Researcher: Which surface of the target does this binder cover?

Modeller: A patch of helices, strands and glycine-rich loops on the probable transcription termination protein NusA from Halobacterium salinarum. All structures and binding changes here are computed predictions, and none has been checked by measurement.

Researcher: The target sequence is MTIRLSDEARQLIAVFETETDATAVDCLPDDDRVVYVVTAGEMGAAIGDGGSRVDALEATLGRSVVLVEDAPTAEGFVANALSPAAVYNVTVSENDTTVAYAEVAHEDKGVAIGADGTNIETAKELAARHFDIDDIQLT

The 68-residue starting minibinder is MTKEELREALNEFLERARYAAKNGEDDFSEEGLEKFFALPPEEKQKMAQLYGFAHEALERIWNKLKAQ

Co-folded model of the target and the binder:
């Protein structure tokens, strides 16, 4: 199933692909920041030397930028979306709801959650969009 | 931890970052790590966030390796 993109997300992806050597498969725009799901294997091209391409992109957008690398599996995708927290393992349980249980180092749980829960809420939104996951729980 | 155990832990922390850096200009070889850890704190945090690793934990491993 193809991800459906708003007109704003399409425009922001076009800016991303103009400013970097990478492509994006998804974009979640917000007032404070823009989240891009980057084509697998293209993170280095998106980041540039020392983050220079991300810096240029942020200057163009006037918002901070978050990059999440796409992955072919739900487990890999959830681990990438919880970056930079150290995720040791992800297990997906499919009962009445589909829940990803992410094993995260205790000291990294705050990083996984993020300020005001923004990191984990973004991860949940992407996991739902890309893999139909209903929830992510940190273990 | 032995030197061998520290190197394995380092490599596990960097597996995703090295994969992500493959098609870019950054590297996380020992030479690349020397350059990375010389960066100002804010720049280290941003790079670690972009490449998906916890730089404080990695720095602790790195410092223990360098001490040996």

What does R16->K do in the binder's first helix?

Modeller: Predicted binding is stronger. The start has no reliable placement on the target, whereas this variant settles with K16 hydrogen-bonded to target N80. Both side chains are positive, so lysine's slimmer tip may simply fit better. This becomes the working design.

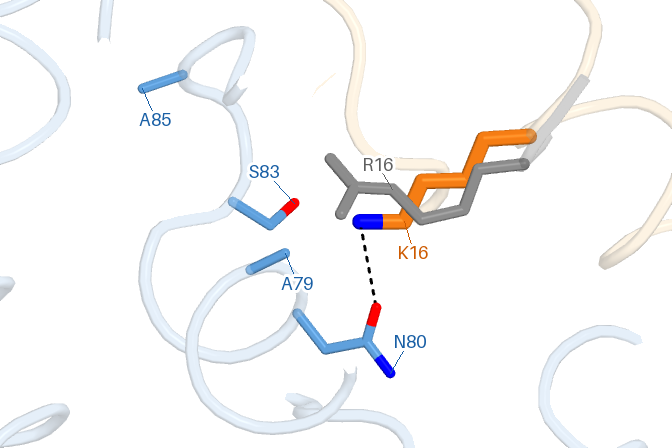
R16->K near target N80, S83 and A85, with the old side chain gray, the new one orange and target residues blue. Throughout, dashed lines are the polar contacts of just the one model drawn; some don't hold up in repeat predictions, and the text doesn't count them.

Researcher: And G24->F, in the following loop?

Modeller: Predicted binding is much weaker. G24 lightly brushes target G44 and A45, and with phenylalanine the binder's placement becomes uncertain. The loop probably needs glycine's small size or backbone freedom.

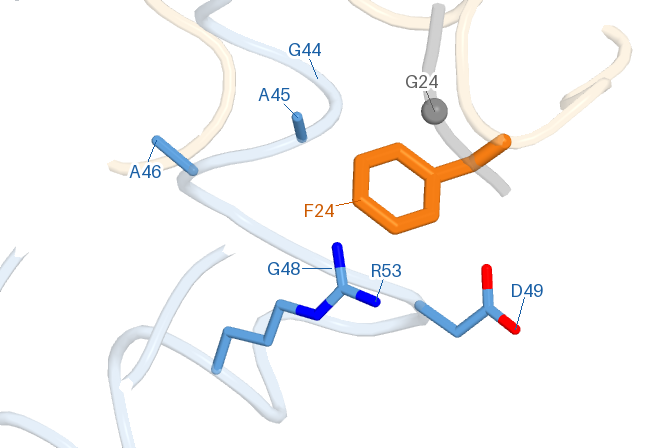
G24->F near target G44, A45 and D49.

Researcher: What about K16->V?

Modeller: It underperforms badly in silico. Valine's side chain cannot replace lysine's hydrogen bond to target N80, and no dependable complex emerges. Its branched shape may also suit the helix poorly.

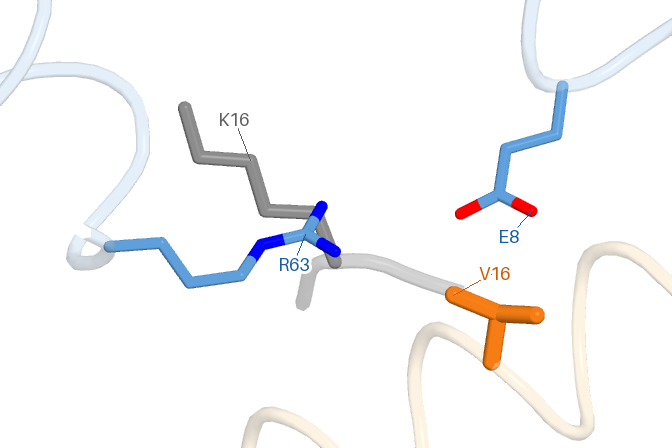
K16->V with target E8 and R63, the old binder overlaid on the new pose.

Researcher: Suppose N11->E in helix 1 comes with M47->R in helix 3.

Modeller: Predicted binding is far weaker, with no clear docking position. N11 has no lasting target contact, while M47 rests against target G50. A charge may be unwelcome in that close fit, but the two effects cannot be separated.

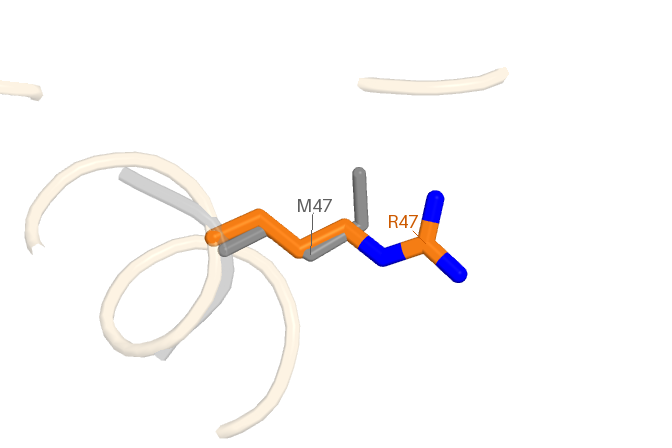
M47->R, with the old binder overlaid on the new pose and no target residue close enough to draw.

Researcher: How about D26->Y with Y51->V?

Modeller: The pair underperforms heavily in silico. Binder loop residue D26 hydrogen-bonds to the backbone of target G50, and Y51 in helix 3 leans on target I47. The variant cannot be placed reliably, perhaps because it disturbs one or both contacts.

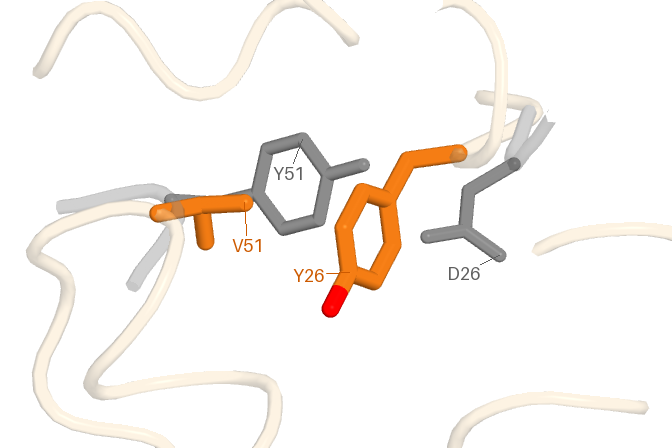
D26->Y and Y51->V, with the old binder overlaid on the new pose and no target residue within drawing range.

Researcher: What follows from A54->N and A57->R?

Modeller: Predicted binding is much stronger, and both enter the working design. Of the two alanines, only A54 even grazes the target, at P84. Now N54, in the loop before helix 4, hydrogen-bonds to target D108, while R57, in that helix, forms a salt bridge with D108 and lies against target E107. Hydrogen-bond donors and positive charge plausibly suit this acidic patch, outweighing K16's lost bond to target N80.

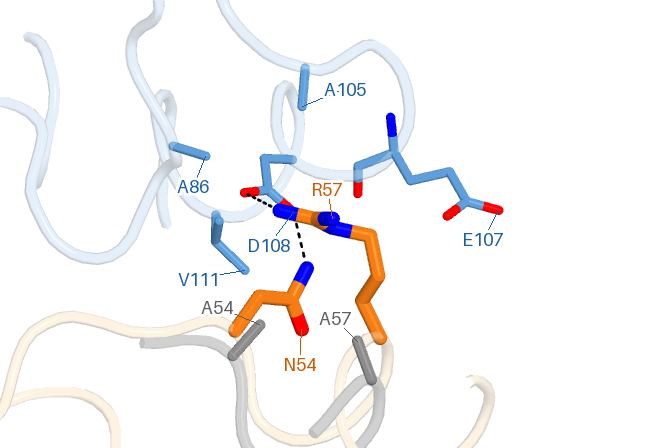
A54->N and A57->R near target E107, D108 and V111.

Researcher: And K16->R together with D26->E?

Modeller: Predicted binding is weaker, although both keep their charge. Position 16 only skims the target either way, and E26 retains the bond to target G50. Contacts shift elsewhere: some form, but binder R60 loses its salt bridge to target E107, which may contribute.

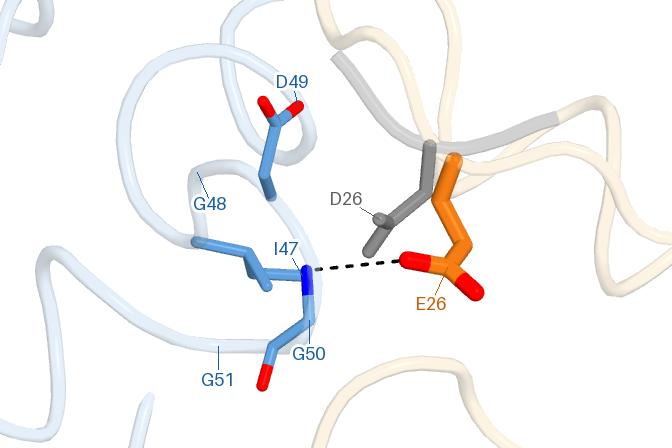
D26->E near target D49 and G50.

Researcher: What about the loop substitutions K22->E and E25->G?

Modeller: This variant underperforms in silico. Position 22 stays at the fringe, but glycine gives up E25's salt bridge to target R53 and hydrogen bond to the backbone of target D49. Binder G24 gains a backbone bond to D49, apparently too little compensation, and binder R60 again loses its bridge.

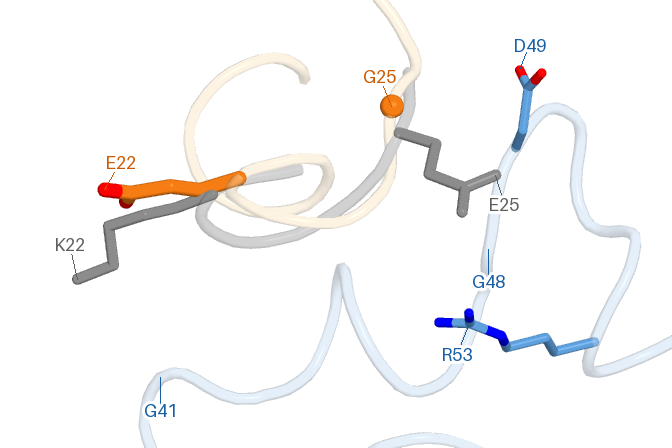
K22->E and E25->G near target G41, D49 and R53.

Researcher: And if E25->G is paired with D26->E?

Modeller: Predicted binding is far weaker. Both positions retain only glancing contacts, losing their bonds to target D49, G50 and R53. The loop seems to lose its hold, despite new contacts elsewhere.

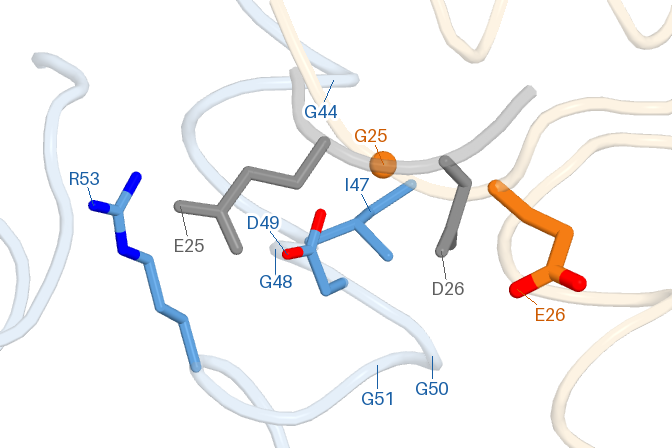
E25->G and D26->E near target D49, G50 and R53.

Researcher: What does K22->E do alone?

Modeller: It underperforms severely in silico. K22 merely brushes target G41, G44 and A45, and E22 makes no lasting contact. Extra negative charge may be unfavorable against this acidic target, and binder R60 loses its bridge to target E107, though R57 gains one. The contacts do not explain why the drop is greater without E25->G.

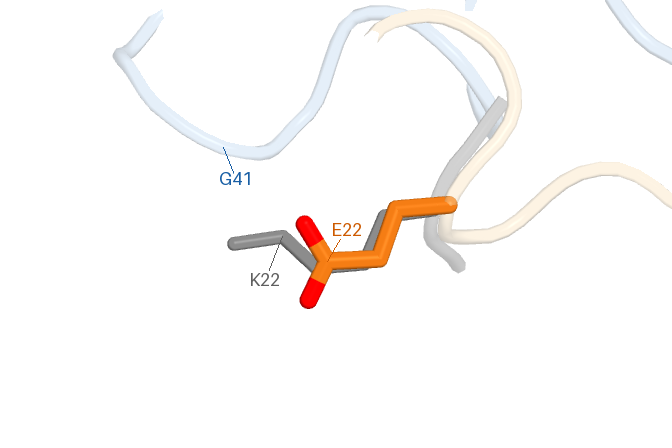
K22->E near target G41.

Researcher: What happens with N54->A?

Modeller: Predicted binding becomes much weaker. Alanine cannot hydrogen-bond to target D108 and hardly reaches it. Binder R57 remains and even gains a bridge to target E107, so this reversal suggests that asparagine matters in its own right.

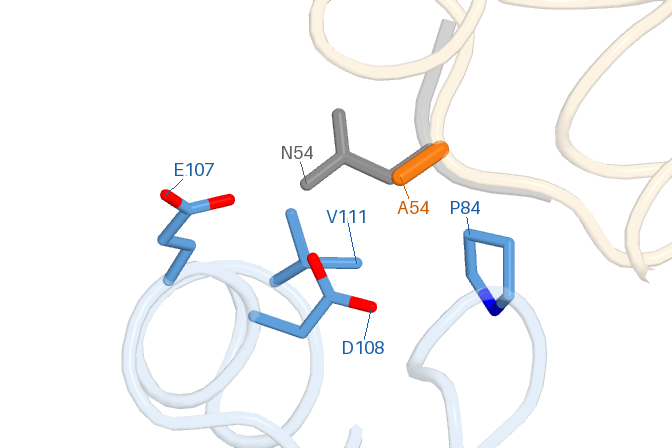
N54->A near target P84, E107 and D108.

Researcher: How do E15->D and A20->Y fare in helix 1?

Modeller: They outperform the working design in silico, and both are kept. Position 15 has no stable target contact either way. Y20 preserves alanine's backbone hydrogen bond to target G44 and adds packing against target M43 and E69, while binder Y19 also settles against E69. The ring's added surface is the likelier cause, though it is not tested alone.

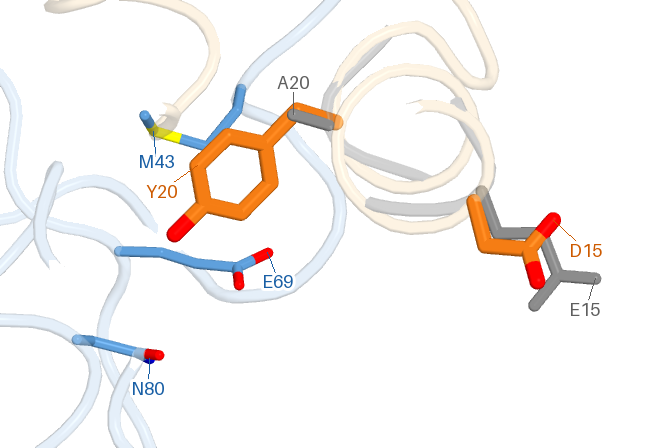
A20->Y and E15->D with target M43, E69 and N80.

Researcher: And L50->F in helix 3?

Modeller: Predicted binding is much weaker. L50 nestles among target I47, V54 and L67, and with phenylalanine no convincing bound arrangement appears. This hydrophobic patch probably has room for leucine but not for a larger, rigid ring.

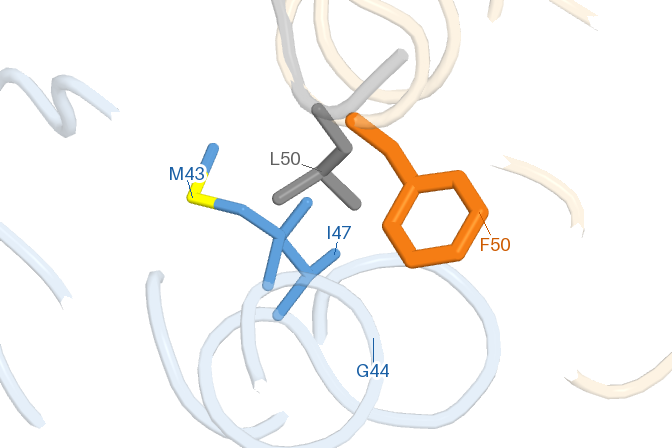
L50->F with target M43, G44 and I47, the old binder overlaid on the new pose.

Researcher: What about its neighbor, Y51->F?

Modeller: That underperforms in silico. Either ring lies against target I47, so no lost contact of the hydroxyl explains it. The effect may be indirect: binder Y20 shifts, gaining some contacts but losing its backbone bond to target G44, and both Y19 and Y20 lose their packing on target E69.

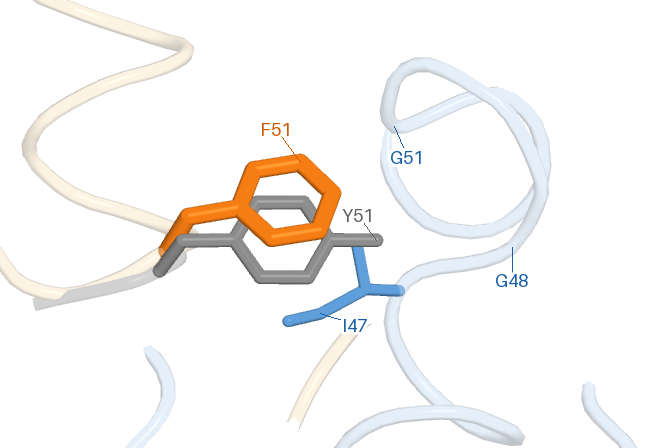
Y51->F near target I47, G48 and G51.

Researcher: Suppose D26->E, F37->L and I61->V come together.

Modeller: Predicted binding is weaker. E26 still bonds to target G50 but no longer packs against target D49, and binder L50 loses touch with target L67. Positions 37 and 61, in helices 2 and 4, lie off the interface, where smaller side chains might loosen the binder's own fold. No single substitution can be blamed.

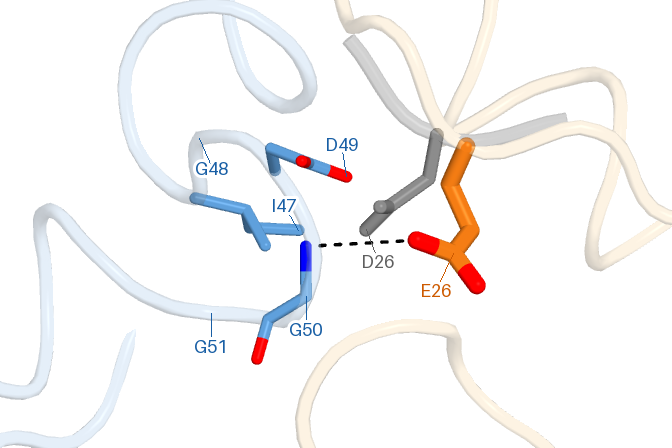
D26->E near target G48, D49 and G50.

Researcher: What does R57->N do?

Modeller: It gives weaker predicted binding. Asparagine hydrogen-bonds to target D108, but arginine's salt bridge there and its packing on target E107 are gone. A long, positive side chain seems to serve this acidic pair better than a short, neutral one.

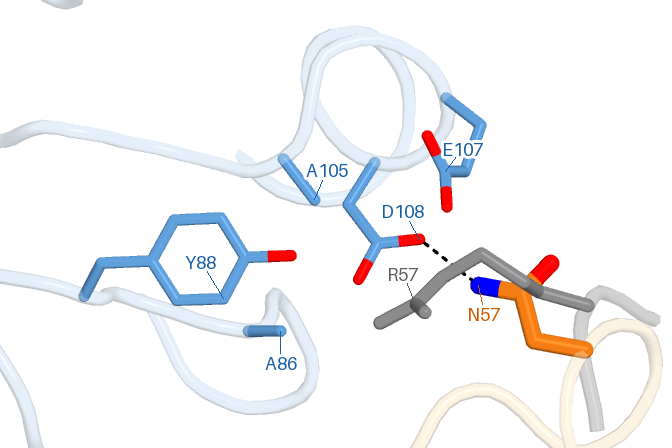
R57->N near target E107 and D108.

Researcher: And E25->Y with M47->Y?

Modeller: The variant underperforms by a wide margin in silico. Y25 lies against target D49, as E25 does, and also reaches target G48, while Y47 keeps methionine's contact with target G50. Binder Y19, Y20 and D26 lose some packing as other contacts form. The rings may displace their neighbors, but the contacts do not account for so large a drop.

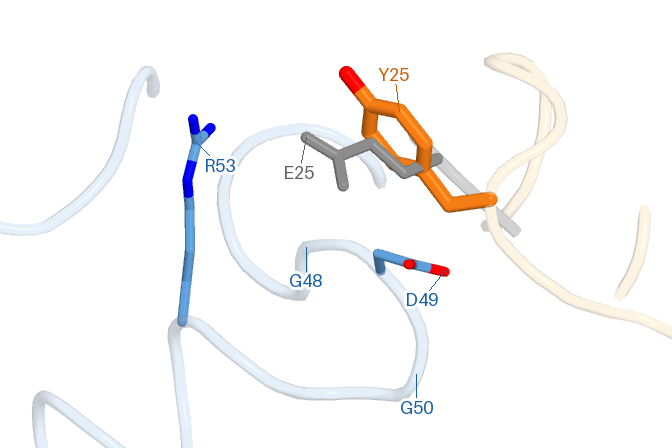
E25->Y near target G48, D49 and R53.

Researcher: What about Q49->N, F53->L and R57->E?

Modeller: Predicted binding is far weaker, and the binder has no trustworthy placement. Q49 and F53 only graze the area around target P84, whereas R57 engages target E107 and D108. Repulsion between glutamate and those acids is a plausible cause, though the other substitutions may contribute.

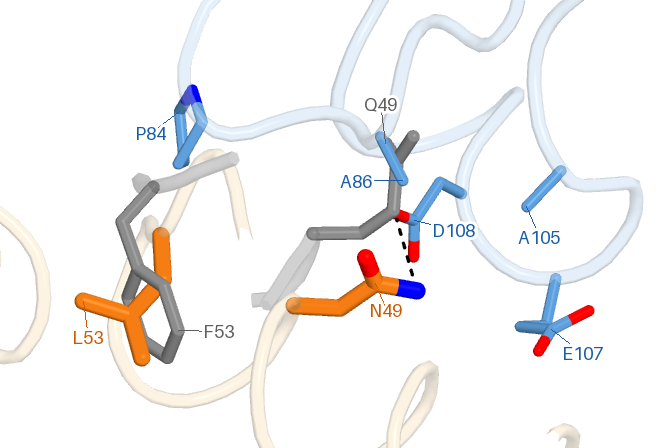
Q49->N and F53->L with target P84, E107 and D108, the old binder overlaid on the new pose.

Researcher: And F13->I, D15->E and Q49->N?

Modeller: This combination outperforms the working design in silico, and all three are kept. Positions 13 and 15 in helix 1 stay off the interface, and position 49 in helix 3 skims target S83 and P84 before and after. The contacts leave the gain unexplained.

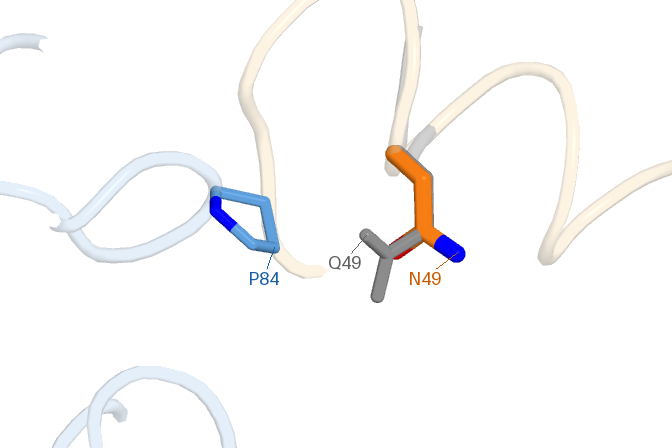
Q49->N near target P84.

Researcher: Which design comes out best overall?

Modeller: That variant, with much stronger predicted binding than the start. It carries F13->I, R16->K, A20->Y, Q49->N, A54->N and A57->R, with position 15 back at glutamate.

Its sequence is MTKEELREALNEILEKARYYAKNGEDDFSEEGLEKFFALPPEEKQKMANLYGFNHERLERIWNKLKAQ

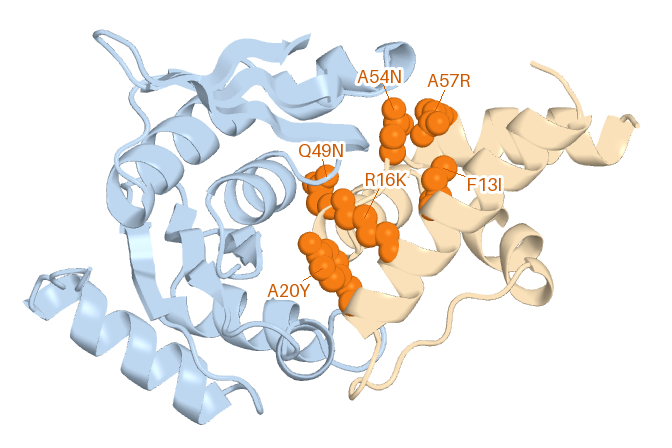
The final complex, with the target pale blue, the binder pale orange and side chains that differ from the start as orange spheres.

Researcher: So what does this target want from a binder?

Modeller: The predictions favor closely fitted packing bordered by polar contacts. Binder L50 supplies a medium-sized hydrophobic side chain to target I47, V54 and L67, with tyrosine preferred over phenylalanine beside it at 51. Binder Y20 covers target M43 and E69, and Y19 adds packing and a hydrogen bond to E69.

At target E107 and D108, they favor a hydrogen-bonding asparagine at binder position 54 and a long, positive arginine at 57, supported by R60. Binder K46 likewise pairs with target D55 and E58. Along the target's glycine-rich loop, they favor keeping binder G24, E25, D26 and M47, although the last three are only changed in combinations. The two acids sit near target D49 despite the like charge, with E25 bridging to target R53 and D26 bonding to the backbone of target G50.

The predictions argue against bulky rings at binder positions 24 and 50, valine at 16, alanine at 54, an acid at 22, and giving up the positive charge at 57.